Designing a nanobody against a bacterial nucleotidyltransferase family protein

One lysine stands out at this site. It lies on a helix near the start of the target chain, and it brings a positive charge to a surface where many of the other contact residues are greasy. The target is a nucleotidyltransferase family protein from Bacteria, and the sequence shown may be one domain of it. The binder is a nanobody, a single antibody domain that reaches its target mainly through three loops, CDR1 to CDR3. Both chains are numbered sequentially from their first residue.

Target sequence: MTGGEKKDFADFIAALNAQGVEYVIVGGYAVVFHGHVRFTKDIDILVRPTPRNAKRLMSALKGFGFGGLGLKESDVRPGNIIQLGRPPNRIDLLMSIDGVDADAAWDERVMGSFLGQTAGFLSKERLIENKKATGRTQDRADAEALERE

Starting nanobody: QVQLVESGGGLVQPGGSLRLSCAASGFTIDNAVLAWFRQAPGKEREGVSWLIVIYELDTYVDSVKDRFTISRHNANNTVYLQMNMLKPEDTAIYYCAASVKLPKNLFSPDAYYWGQGTQVTVSS

A model of the two together, with the target as the first chain:
């Protein structure tokens, strides 16, 4: 992670927190949070797809500088993905993840620190379920590593 | 040469707090994994908390979540463990540990340089 990527990701998390957006860090950084350290570039964020949270997310995106992207509250719906930035410095906003209910992910989130910001992470149990349900080669490897604890 | 020196251990009543310090030298902690492990009598050394410095990401074993906080102070190369709501089962020798590059598994003791340990005793 470069210094520019670190600052961008940190500022984005701060913007979500400032608006009270309900989100959970998932994917590679959640795998690292639970003790399996591997290279990961994208930040994957599960956003609760409720009307209230959609308003909060739009406010956070505007404050961060994404107000001109034409994103709407209706884009915050189950099954949708909002991708911000360009590879390799992408932020993925996921409105659902395989094998895990969004309310359970939120209710069971584990609070931690990421890039100097307070953030919630997908619980270990739910992360394993998510990885098994997705089932790609890296996902199976992640699930196996997490289970070895 | 890498050195880690712990301090701040002692005797405390259940429900009490202690702050452990670990002075690091011989490397910079800016890109390290910093950790606290503990060893209770008759048990194997187990991980307690980790700070992955480059990600500024902290994580904890389940038994200490919401009670313990790992942190660092860059200017003096010091790692801290704030321990709150201490229980008798937290009684152990606490070791500061550091890995100067990212290990594959945070829980593996072989990945780390070690301090000498500081005793924490939680007893009424």
């Amino acid at each position: 992670m470069t210094g520019g990527e670190k600052k961008d990701f940190a500022d984005f998390i701060a913007a979500l927190n400032a608006q009270g957006v309900e989100y959970v860090i998932v994917g590679g950084y959640a795998v690292v949070f639970h003790g399996h350290v591997r290279f990961t570039k994208d930040i994957d964020i599960l956003v609760r797809p409720t009307p209230r949270n959609a308003k909060r997310l739009m406010s956070a995106l505007k404050g961060f500088g994404f107000g001109g992207l034409g994103l709407k509250e209706s884009d915050v719906r189950p099954g949708n993905i909002i991708q911000l930035g360009r590879p390799p410095n992408r932020i993925d906003l996921l409105m659902s993840i395989d094998g895990v209910d969004a309310d359970a992910a939120w209710d069971e989130r584990v609070m931690g620190s990421f890039l100097g910001q307070t953030a919630g992470f997908l619980s270990k149990e739910r992360l394993i379920e998510n990885k098994k349900a997705t089932g790609r080669t890296q996902d199976r490897a992640d699930a196996e590593a997490l289970e070895r604890e | 040469q890498v050195q880690l020196v712990e301090s701040g251990g002692g005797l405390v009543q259940p429900g009490g707090s202690l702050r452990l310090s670990c002075a690091a030298s011989g490397f910079t902690i800016d890109n390290a994994v910093l950790a606290w492990f503990r060893q209770a009598p008759g048990k194997e050394r187990e991980g307690v908390s980790w700070l992955i410095v480059i990600y500024e990401l902290d994580t904890y074993v389940d038994s200490v979540k919401d009670r313990f906080t790992i942190s660092r102070h860059n200017a003096n190369n010091t790692v801290y463990l704030q321990m709150n709501m201490l229980k008798p089962e937290d009684t152990a020798i606490y070791y500061c540990a550091a890995s100067v590059k990212l290990p594959k598994n945070l829980f593996s003791p072989d990945a780390y340089y070690w301090g000498q340990g500081t005793q924490v005793t939680v007893s009424s």

No laboratory test stands behind this account: the structures and the effects on binding are all computed.

The lysine is K6 of the target. In the starting model, the binder's E56 forms a salt bridge with it, and its neighbors in CDR2 continue the contact. Y55 packs on target Y29 and V32, L57 packs on F33, F114 and F121, and D58 and T59 hydrogen-bond to the target's backbone. CDR3 covers the target loop around G35 and V37, using L102, K104, L106 and F107. Some of these bonds run from backbone to backbone, so they do not depend directly on the side chain. Each design below is compared with the baseline, the best design so far, which at first is the starting nanobody.

1. The first design carries three CDR3 mutations, K104→T, L106→N and F107→N. In the baseline, K104 bonds to V37 backbone to backbone, L106 does the same with G35 while packing on G35 and V37, and F107 packs on G35 and E149. The modelled interaction gets weaker, and the baseline stays. The model gives no reliable placement for the new residues, so their contacts cannot be read. Part of the loss may come from putting a polar asparagine where L106 met greasy V37, but the three mutations are not separated.

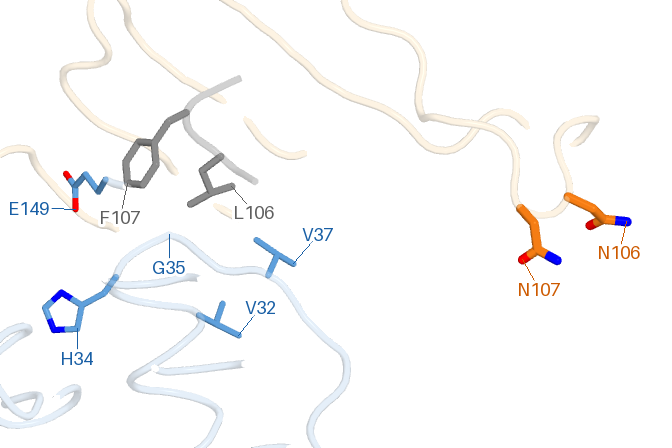
F107→N and L106→N in orange over the old side chains in gray, laid onto the earlier design's pose, with target V32, H34, G35, V37 and E149 in blue. Here and below, any dashes link polar atoms that lie close in one sampled model; some don't hold up in repeat predictions, and the text doesn't count them.

2. Here F107→L stands alone. The phenylalanine it replaces, in CDR3, rests against target G35 and E149. This design underperforms the baseline in silico, so F107 is kept. Leucine's position is not predicted with confidence. It is greasy like phenylalanine but has no aromatic ring, and greasiness alone does not seem to be enough here; the contacts explain no more than that.

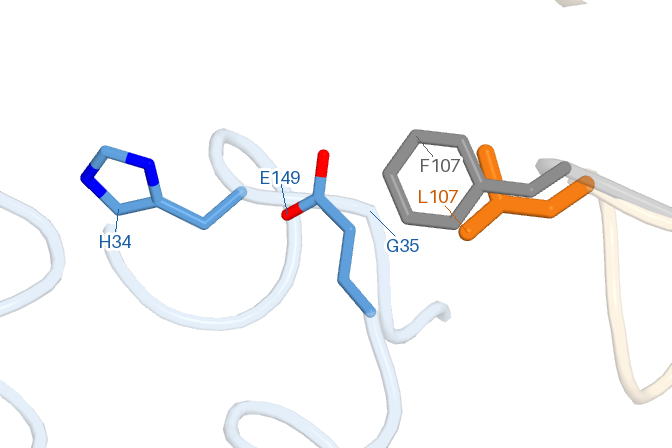
F107→L laid onto the earlier design's pose, with target H34, G35 and E149.

3. Two tyrosines enter CDR3 through K104→Y and F107→Y. K104 offers V37 a backbone-to-backbone bond, while F107 packs on G35 and E149. The prediction is a weaker interaction, and neither mutation is carried forward. The new contacts are too uncertain to describe. Tyrosine keeps an aromatic ring at 107 and adds a hydroxyl, yet nothing in the contacts shows which of the two changes does the harm.

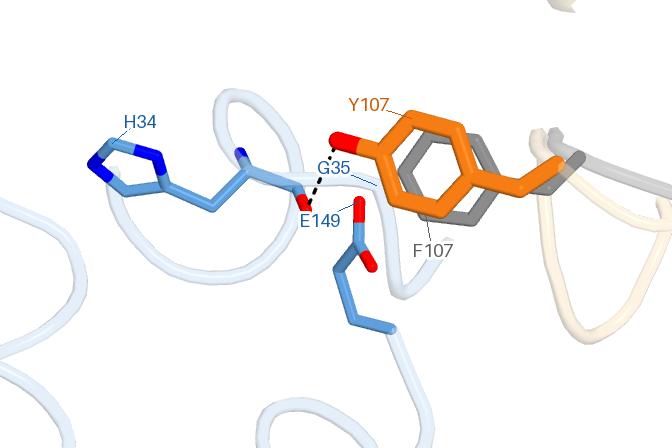
F107→Y beside target H34, G35 and E149.

4. In CDR2, Y55→F removes a single hydroxyl group. Y55 packs on target Y29 and V32, and its backbone bonds to that of L115. Even so small a mutation makes the modelled interaction weaker, and the baseline holds. No dependable pose is available for F55. Since the ring remains, the lost polarity of the hydroxyl is the natural suspect, although the baseline model shows no hydrogen bond from it.

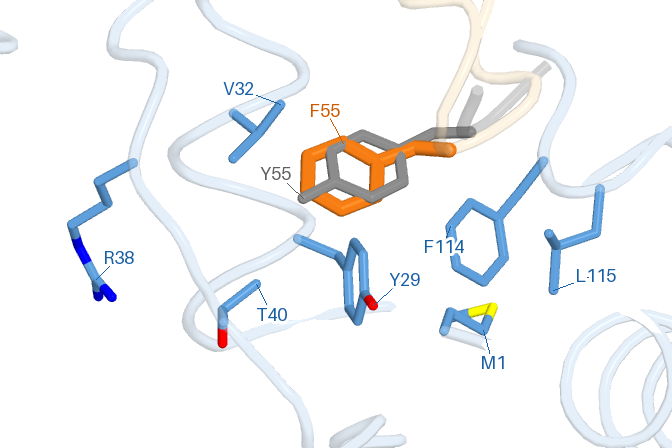
Y55→F, with target M1, Y29, V32, R38, T40, F114 and L115.

5. This design combines I29→F in CDR1 with F107→Y and A111→S in CDR3. Of the three original residues, only F107 has steady target contacts, with G35 and E149. The design underperforms in silico and is set aside. The model does not place the new side chains securely, and the contacts give no explanation for the drop, which cannot be assigned to any one mutation.

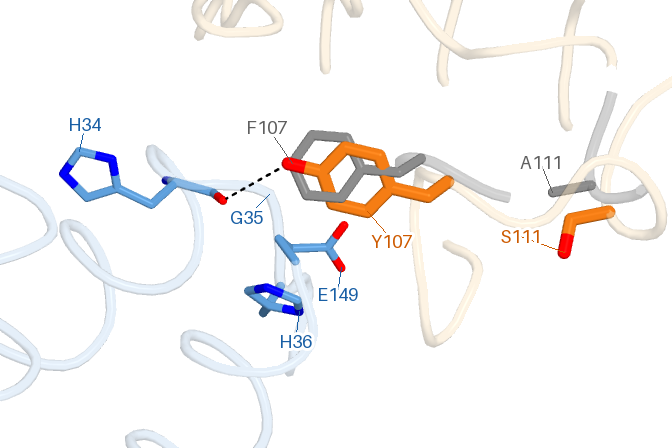
F107→Y and A111→S, with target H34, G35, H36 and E149.

6. Y55→D changes the CDR2 tyrosine that packs on Y29 and V32, and K104→G strips the side chain from a CDR3 residue whose recorded bond to V37 is made by backbone. Together they give a weaker predicted interaction, so both are dropped. Where the new residues settle is unclear. Aspartate is small and charged and has no ring to lay against Y29 and V32, which probably contributes; the share due to glycine is unknown.

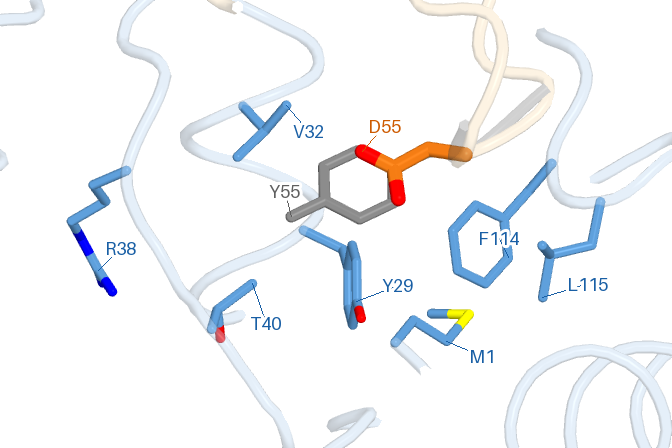
Y55→D laid onto the earlier design's pose, with target M1, Y29, V32, R38, T40, F114 and L115.

7. Two neighbors in CDR2 change at once, L57→T and D58→Q. L57 packs on the target phenylalanines F33, F114 and F121; the side chain of D58 bonds to the backbone of S113 and also packs there. Against the baseline, the pair comes out weaker in the model and is rejected. The contacts of T57 and Q58 remain unresolved. Threonine is smaller and more polar than leucine, a likely handicap among three phenylalanines, though the glutamine may also matter.

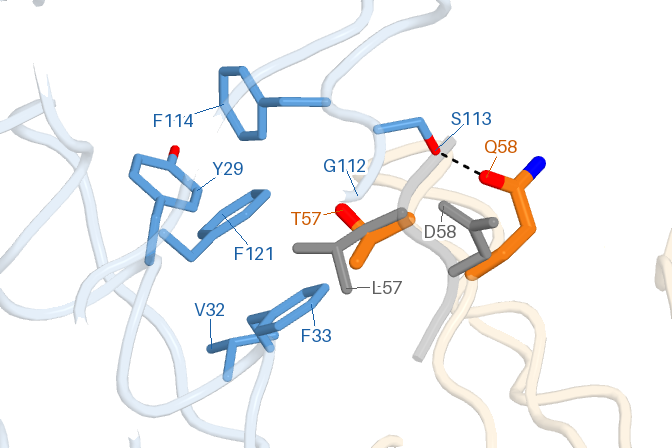
L57→T and D58→Q, with target Y29, V32, F33, G112, S113, F114 and F121.

8. E56→S acts directly on the contact with K6. E56 forms the salt bridge, packs on K6 and L115, bonds to L115 through its backbone, and reaches the backbone of G116 with its side chain. With serine there, the modelled interaction weakens, and E56 stays. The serine's own contacts cannot be read with confidence. It carries no charge, so it cannot form a salt bridge with the lysine, which is the likeliest reason for the loss.

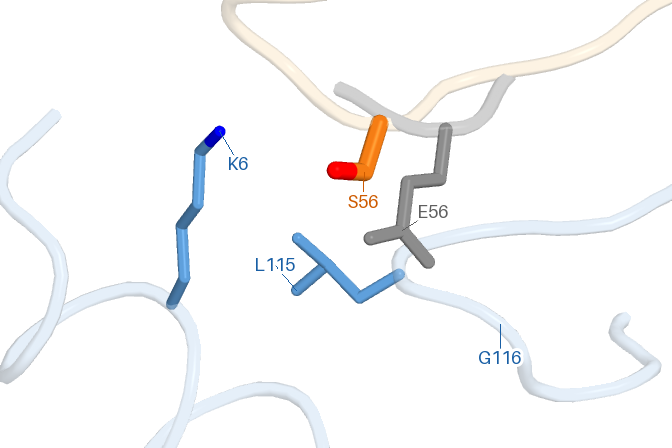
E56→S, with target K6, L115 and G116.

9. E56→D keeps the negative charge but shortens the side chain. The glutamate's contacts are those just described: K6, L115 and G116. This design also underperforms the baseline in silico, and the mutation is not kept. The pose of D56 is uncertain. A plausible reading is that the shorter acid reaches its partners less dependably.

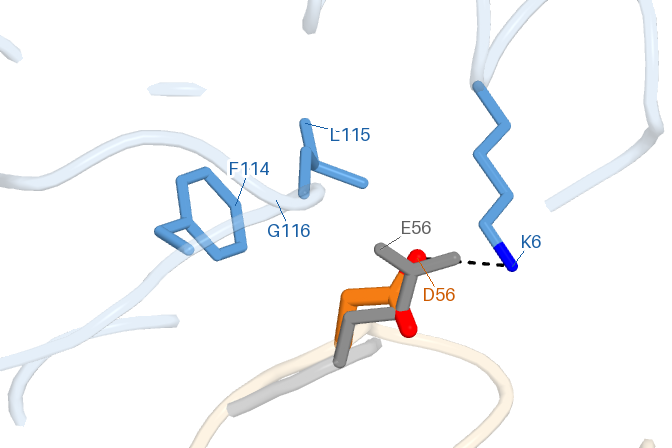
E56→D, with target K6, F114, L115 and G116.

10. D58→T swaps a charged residue for a small neutral one in CDR2. D58 packs on target S113 and bonds to its backbone through the side chain. Now the modelled interaction gets stronger, and D58→T joins the baseline. T58 keeps both contacts and adds a backbone-to-backbone bond with S113, while F107 also comes to pack on H34. Threonine may suit the spot because it is compact and brings no charge to a place where no partner of opposite charge is seen.

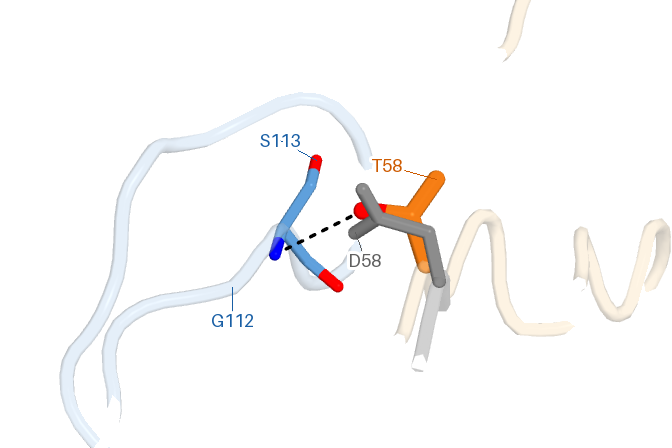
D58→T, with target G112 and S113.

11. In CDR3, N105→S replaces an asparagine that only grazes target G35. The result outperforms the baseline by a wide margin in silico, and N105→S is carried forward with D58→T. S105 hydrogen-bonds to the acidic E149. Elsewhere, E56 gains a backbone-to-backbone bond with G116, and T58 gains further bonds to the side chain of S113. The new polar contact with E149 probably helps, as serine is small and can hydrogen-bond to an acid.

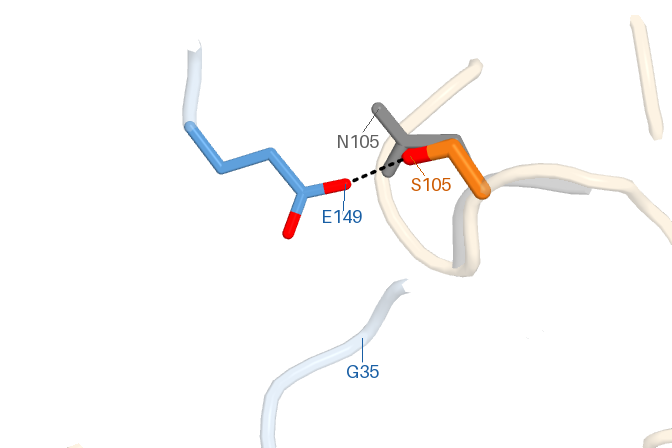
N105→S, with target G35 and E149.

12. D110→K reverses a charge in CDR3 at a residue with no steady target contact. The prediction is essentially unchanged, so the baseline stays as it is. K110 has no steady contact either, which fits the flat result: a side chain that does not meet the target has little direct influence on it.

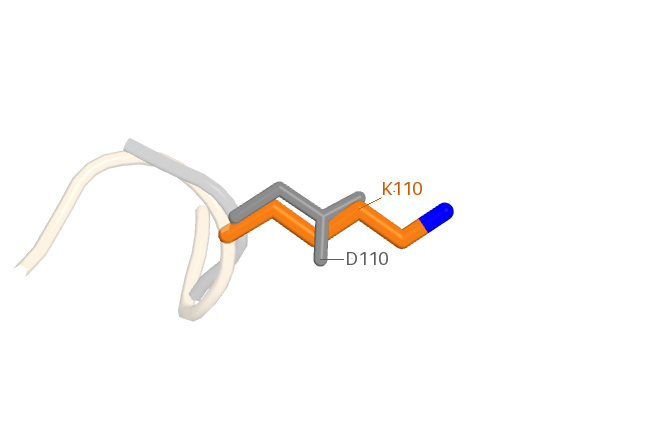
D110→K, with no target residue close enough to be drawn.

13. Three contact residues change together: Y55→K in CDR2, and L106→V and F107→Y in CDR3. Y55 packs on Y29 and V32, L106 on G35 and V37, and F107 on H34, G35 and E149. The modelled interaction becomes much weaker, and none of the mutations survives. No trustworthy contacts are available for the new residues. Lysine has no aromatic ring to replace the tyrosine's packing, a probable contributor, but the damage cannot be divided among the three.

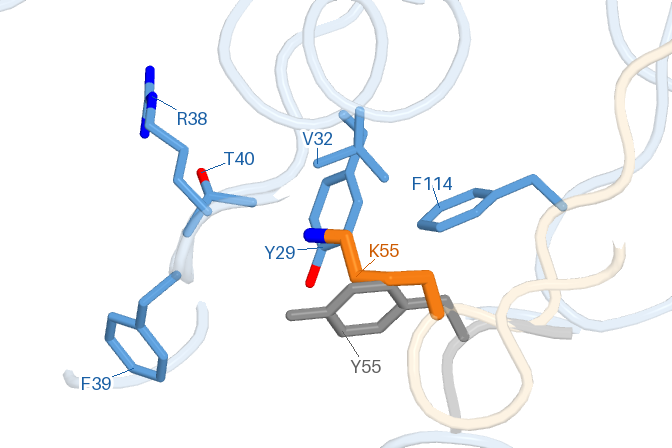
Y55→K laid onto the earlier design's pose, with target Y29, V32, R38, F39, T40 and F114.

14. I52→V and E56→D alter CDR2, and K104→D alters CDR3. I52 lightly touches V32 and V37, E56 holds K6 by a salt bridge, and K104 bonds to V37 through its backbone. The design is weaker than the baseline in the model and is discarded. D56 keeps contacts with L115 and G116 but loses the salt bridge; D104 keeps its bond to V37 and adds one from its backbone to H36; T58 loses its bonds to the side chain of S113. The missing charge pairing with K6 is a reasonable suspect within this mixed result.

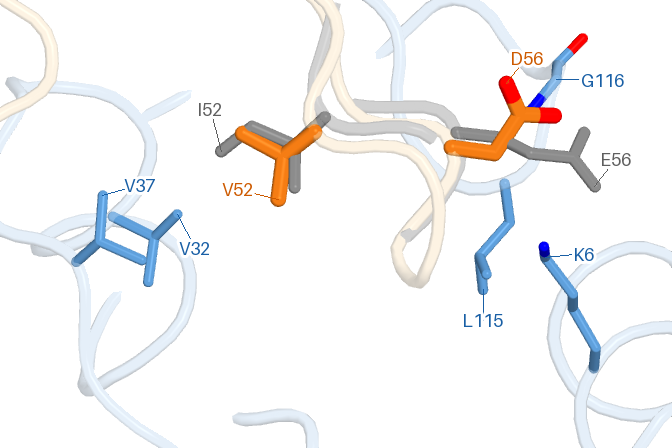
E56→D and I52→V, with target K6, V32, V37, L115 and G116.

15. L57→I reshapes a greasy CDR2 residue that packs on F33, F114 and F121. It comes with V100→T, at a CDR3 position without steady contact, and K104→M, where the lysine bonds to V37 by backbone. This trio outperforms the baseline in silico, and all three mutations are kept. I57 now packs on Y29, V32, F33 and F114, and M104 keeps the backbone bond while packing on V37. I52 packs more firmly on V32 and V37, and Y55 bonds to the backbone of R38, although T58 loses several bonds to S113. Added greasy contact is the likely benefit, with no single mutation isolated.

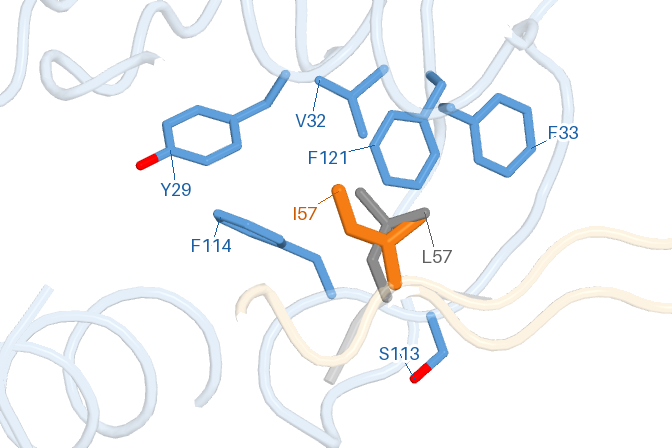
L57→I, with target Y29, V32, F33, S113, F114 and F121.

16. The next design stays within CDR2: I52→V, V53→S and E56→D. I52 packs on V32 and V37, V53 only brushes K6, and E56 pairs with K6 and packs on L115. Overall, the modelled interaction is about as strong as before, and the baseline is retained. V52 keeps the same packing, D56 preserves the salt bridge here, and S53 gains a backbone bond to K6. The binder's R72 now sits close to K6, and repulsion between like charges may offset that gain.

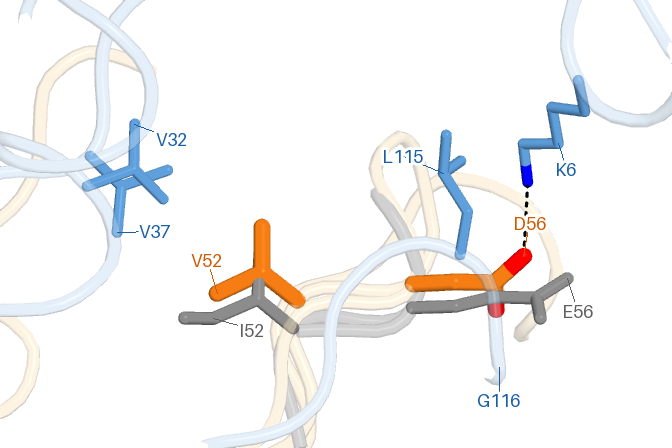
E56→D and I52→V, with target K6, V32, V37, L115 and G116.

17. I54→W and E56→L change CDR2, while L106→R changes CDR3. I54 bonds to K6 through its backbone, E56 forms the salt bridge, and L106 packs on G35 and V37. The predicted interaction weakens, and the baseline stands. W54 keeps its bond, but L56 has no charge to offer K6. R106 gains a bond to the backbone of F33 and loses its packing on V37, and contacts at Y55, I57 and T58 also thin out. Losing the salt bridge probably hurts, though not necessarily alone.

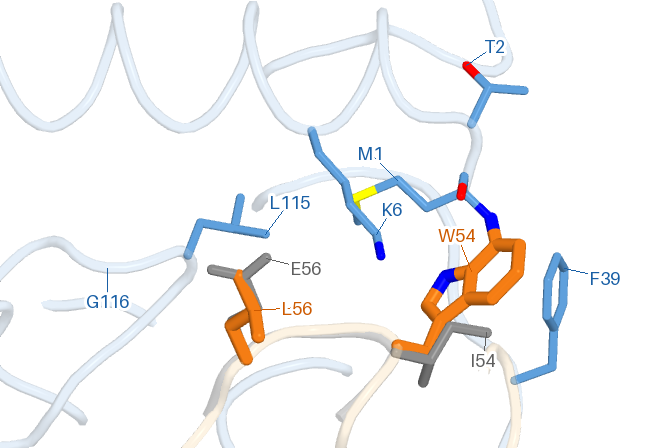
E56→L and I54→W, with target M1, T2, K6, F39, L115 and G116.

18. I52→V trims a CDR2 side chain that packs on V32 and V37, and F107→R puts a positive charge in CDR3 where phenylalanine packs on H34, G35 and E149. The modelled interaction gets stronger, and both mutations enter the baseline. V52 keeps its packing; R107 forms a salt bridge with E149 and bonds to the backbone of H34, while Y55 loses its bond to R38. Opposite charges at R107 and E149 offer the simplest explanation, though the pair was not tested separately.

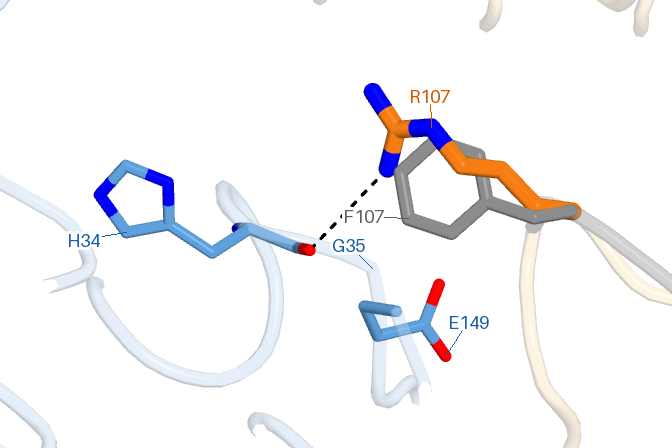
F107→R, with target H34, G35 and E149.

This last design is the overall best, predicted to be far stronger than the starting nanobody. It carries I52→V, L57→I, D58→T, V100→T, K104→M, N105→S and F107→R.

Final nanobody: QVQLVESGGGLVQPGGSLRLSCAASGFTIDNAVLAWFRQAPGKEREGVSWLVVIYEITTYVDSVKDRFTISRHNANNTVYLQMNMLKPEDTAIYYCAASTKLPMSLRSPDAYYWGQGTQVTVSS

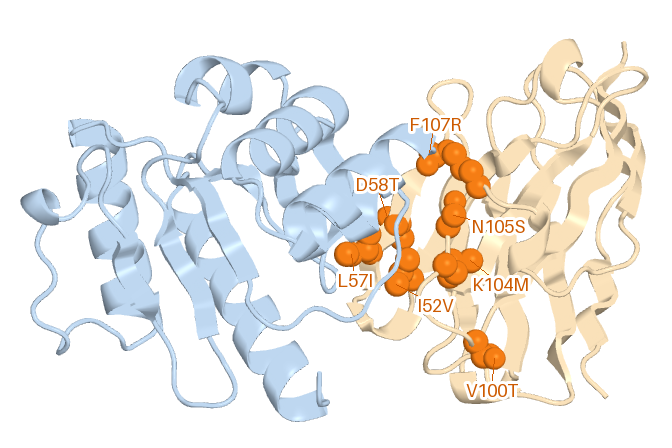
The whole final complex, target in pale blue and binder in pale orange, with the side chains that differ from the start shown as orange spheres.

What does this target want from a binder? At 56, the predictions favor a glutamate to meet K6. Serine and aspartate each weaken the model when tried alone, and leucine appears in a weaker group. Aspartate is tolerated in one later combination, so its cost depends on context.

At 55, they favor tyrosine, ring and hydroxyl together. Phenylalanine alone is weaker, and aspartate and lysine fall within losing groups. In the final model, the tyrosine packs on Y29, V32 and T40, and its side chain bonds to the backbone of T40.

Position 57 calls for a greasy side chain among Y29, V32, F33 and F114. Isoleucine arrives in a winning group, threonine in a losing one. At 58, small, neutral threonine beats aspartate beside S113. Valine at 52 still packs on V32 and V37, but its own effect is never isolated.

In CDR3, serine at 105 has the clearest support, bonding to E149. Arginine at 107 adds a charge partner for the same residue, though its gain came alongside I52→V. Leucine there is weaker on its own, and asparagine and tyrosine appear only in losing groups. Leucine at 106 looks worth keeping, since asparagine, valine and arginine all came with losses, always in company. Methionine at 104 can pack on V37 while the backbone bond remains, but its separate value is unproven.

The predictions therefore favor an acid for K6, greasy side chains for the valines and phenylalanines, and polar or positive partners for E149. They advise against giving up the charge at 56 or the tyrosine at 55, and they suggest little direct return from position 110, which does not meet the target.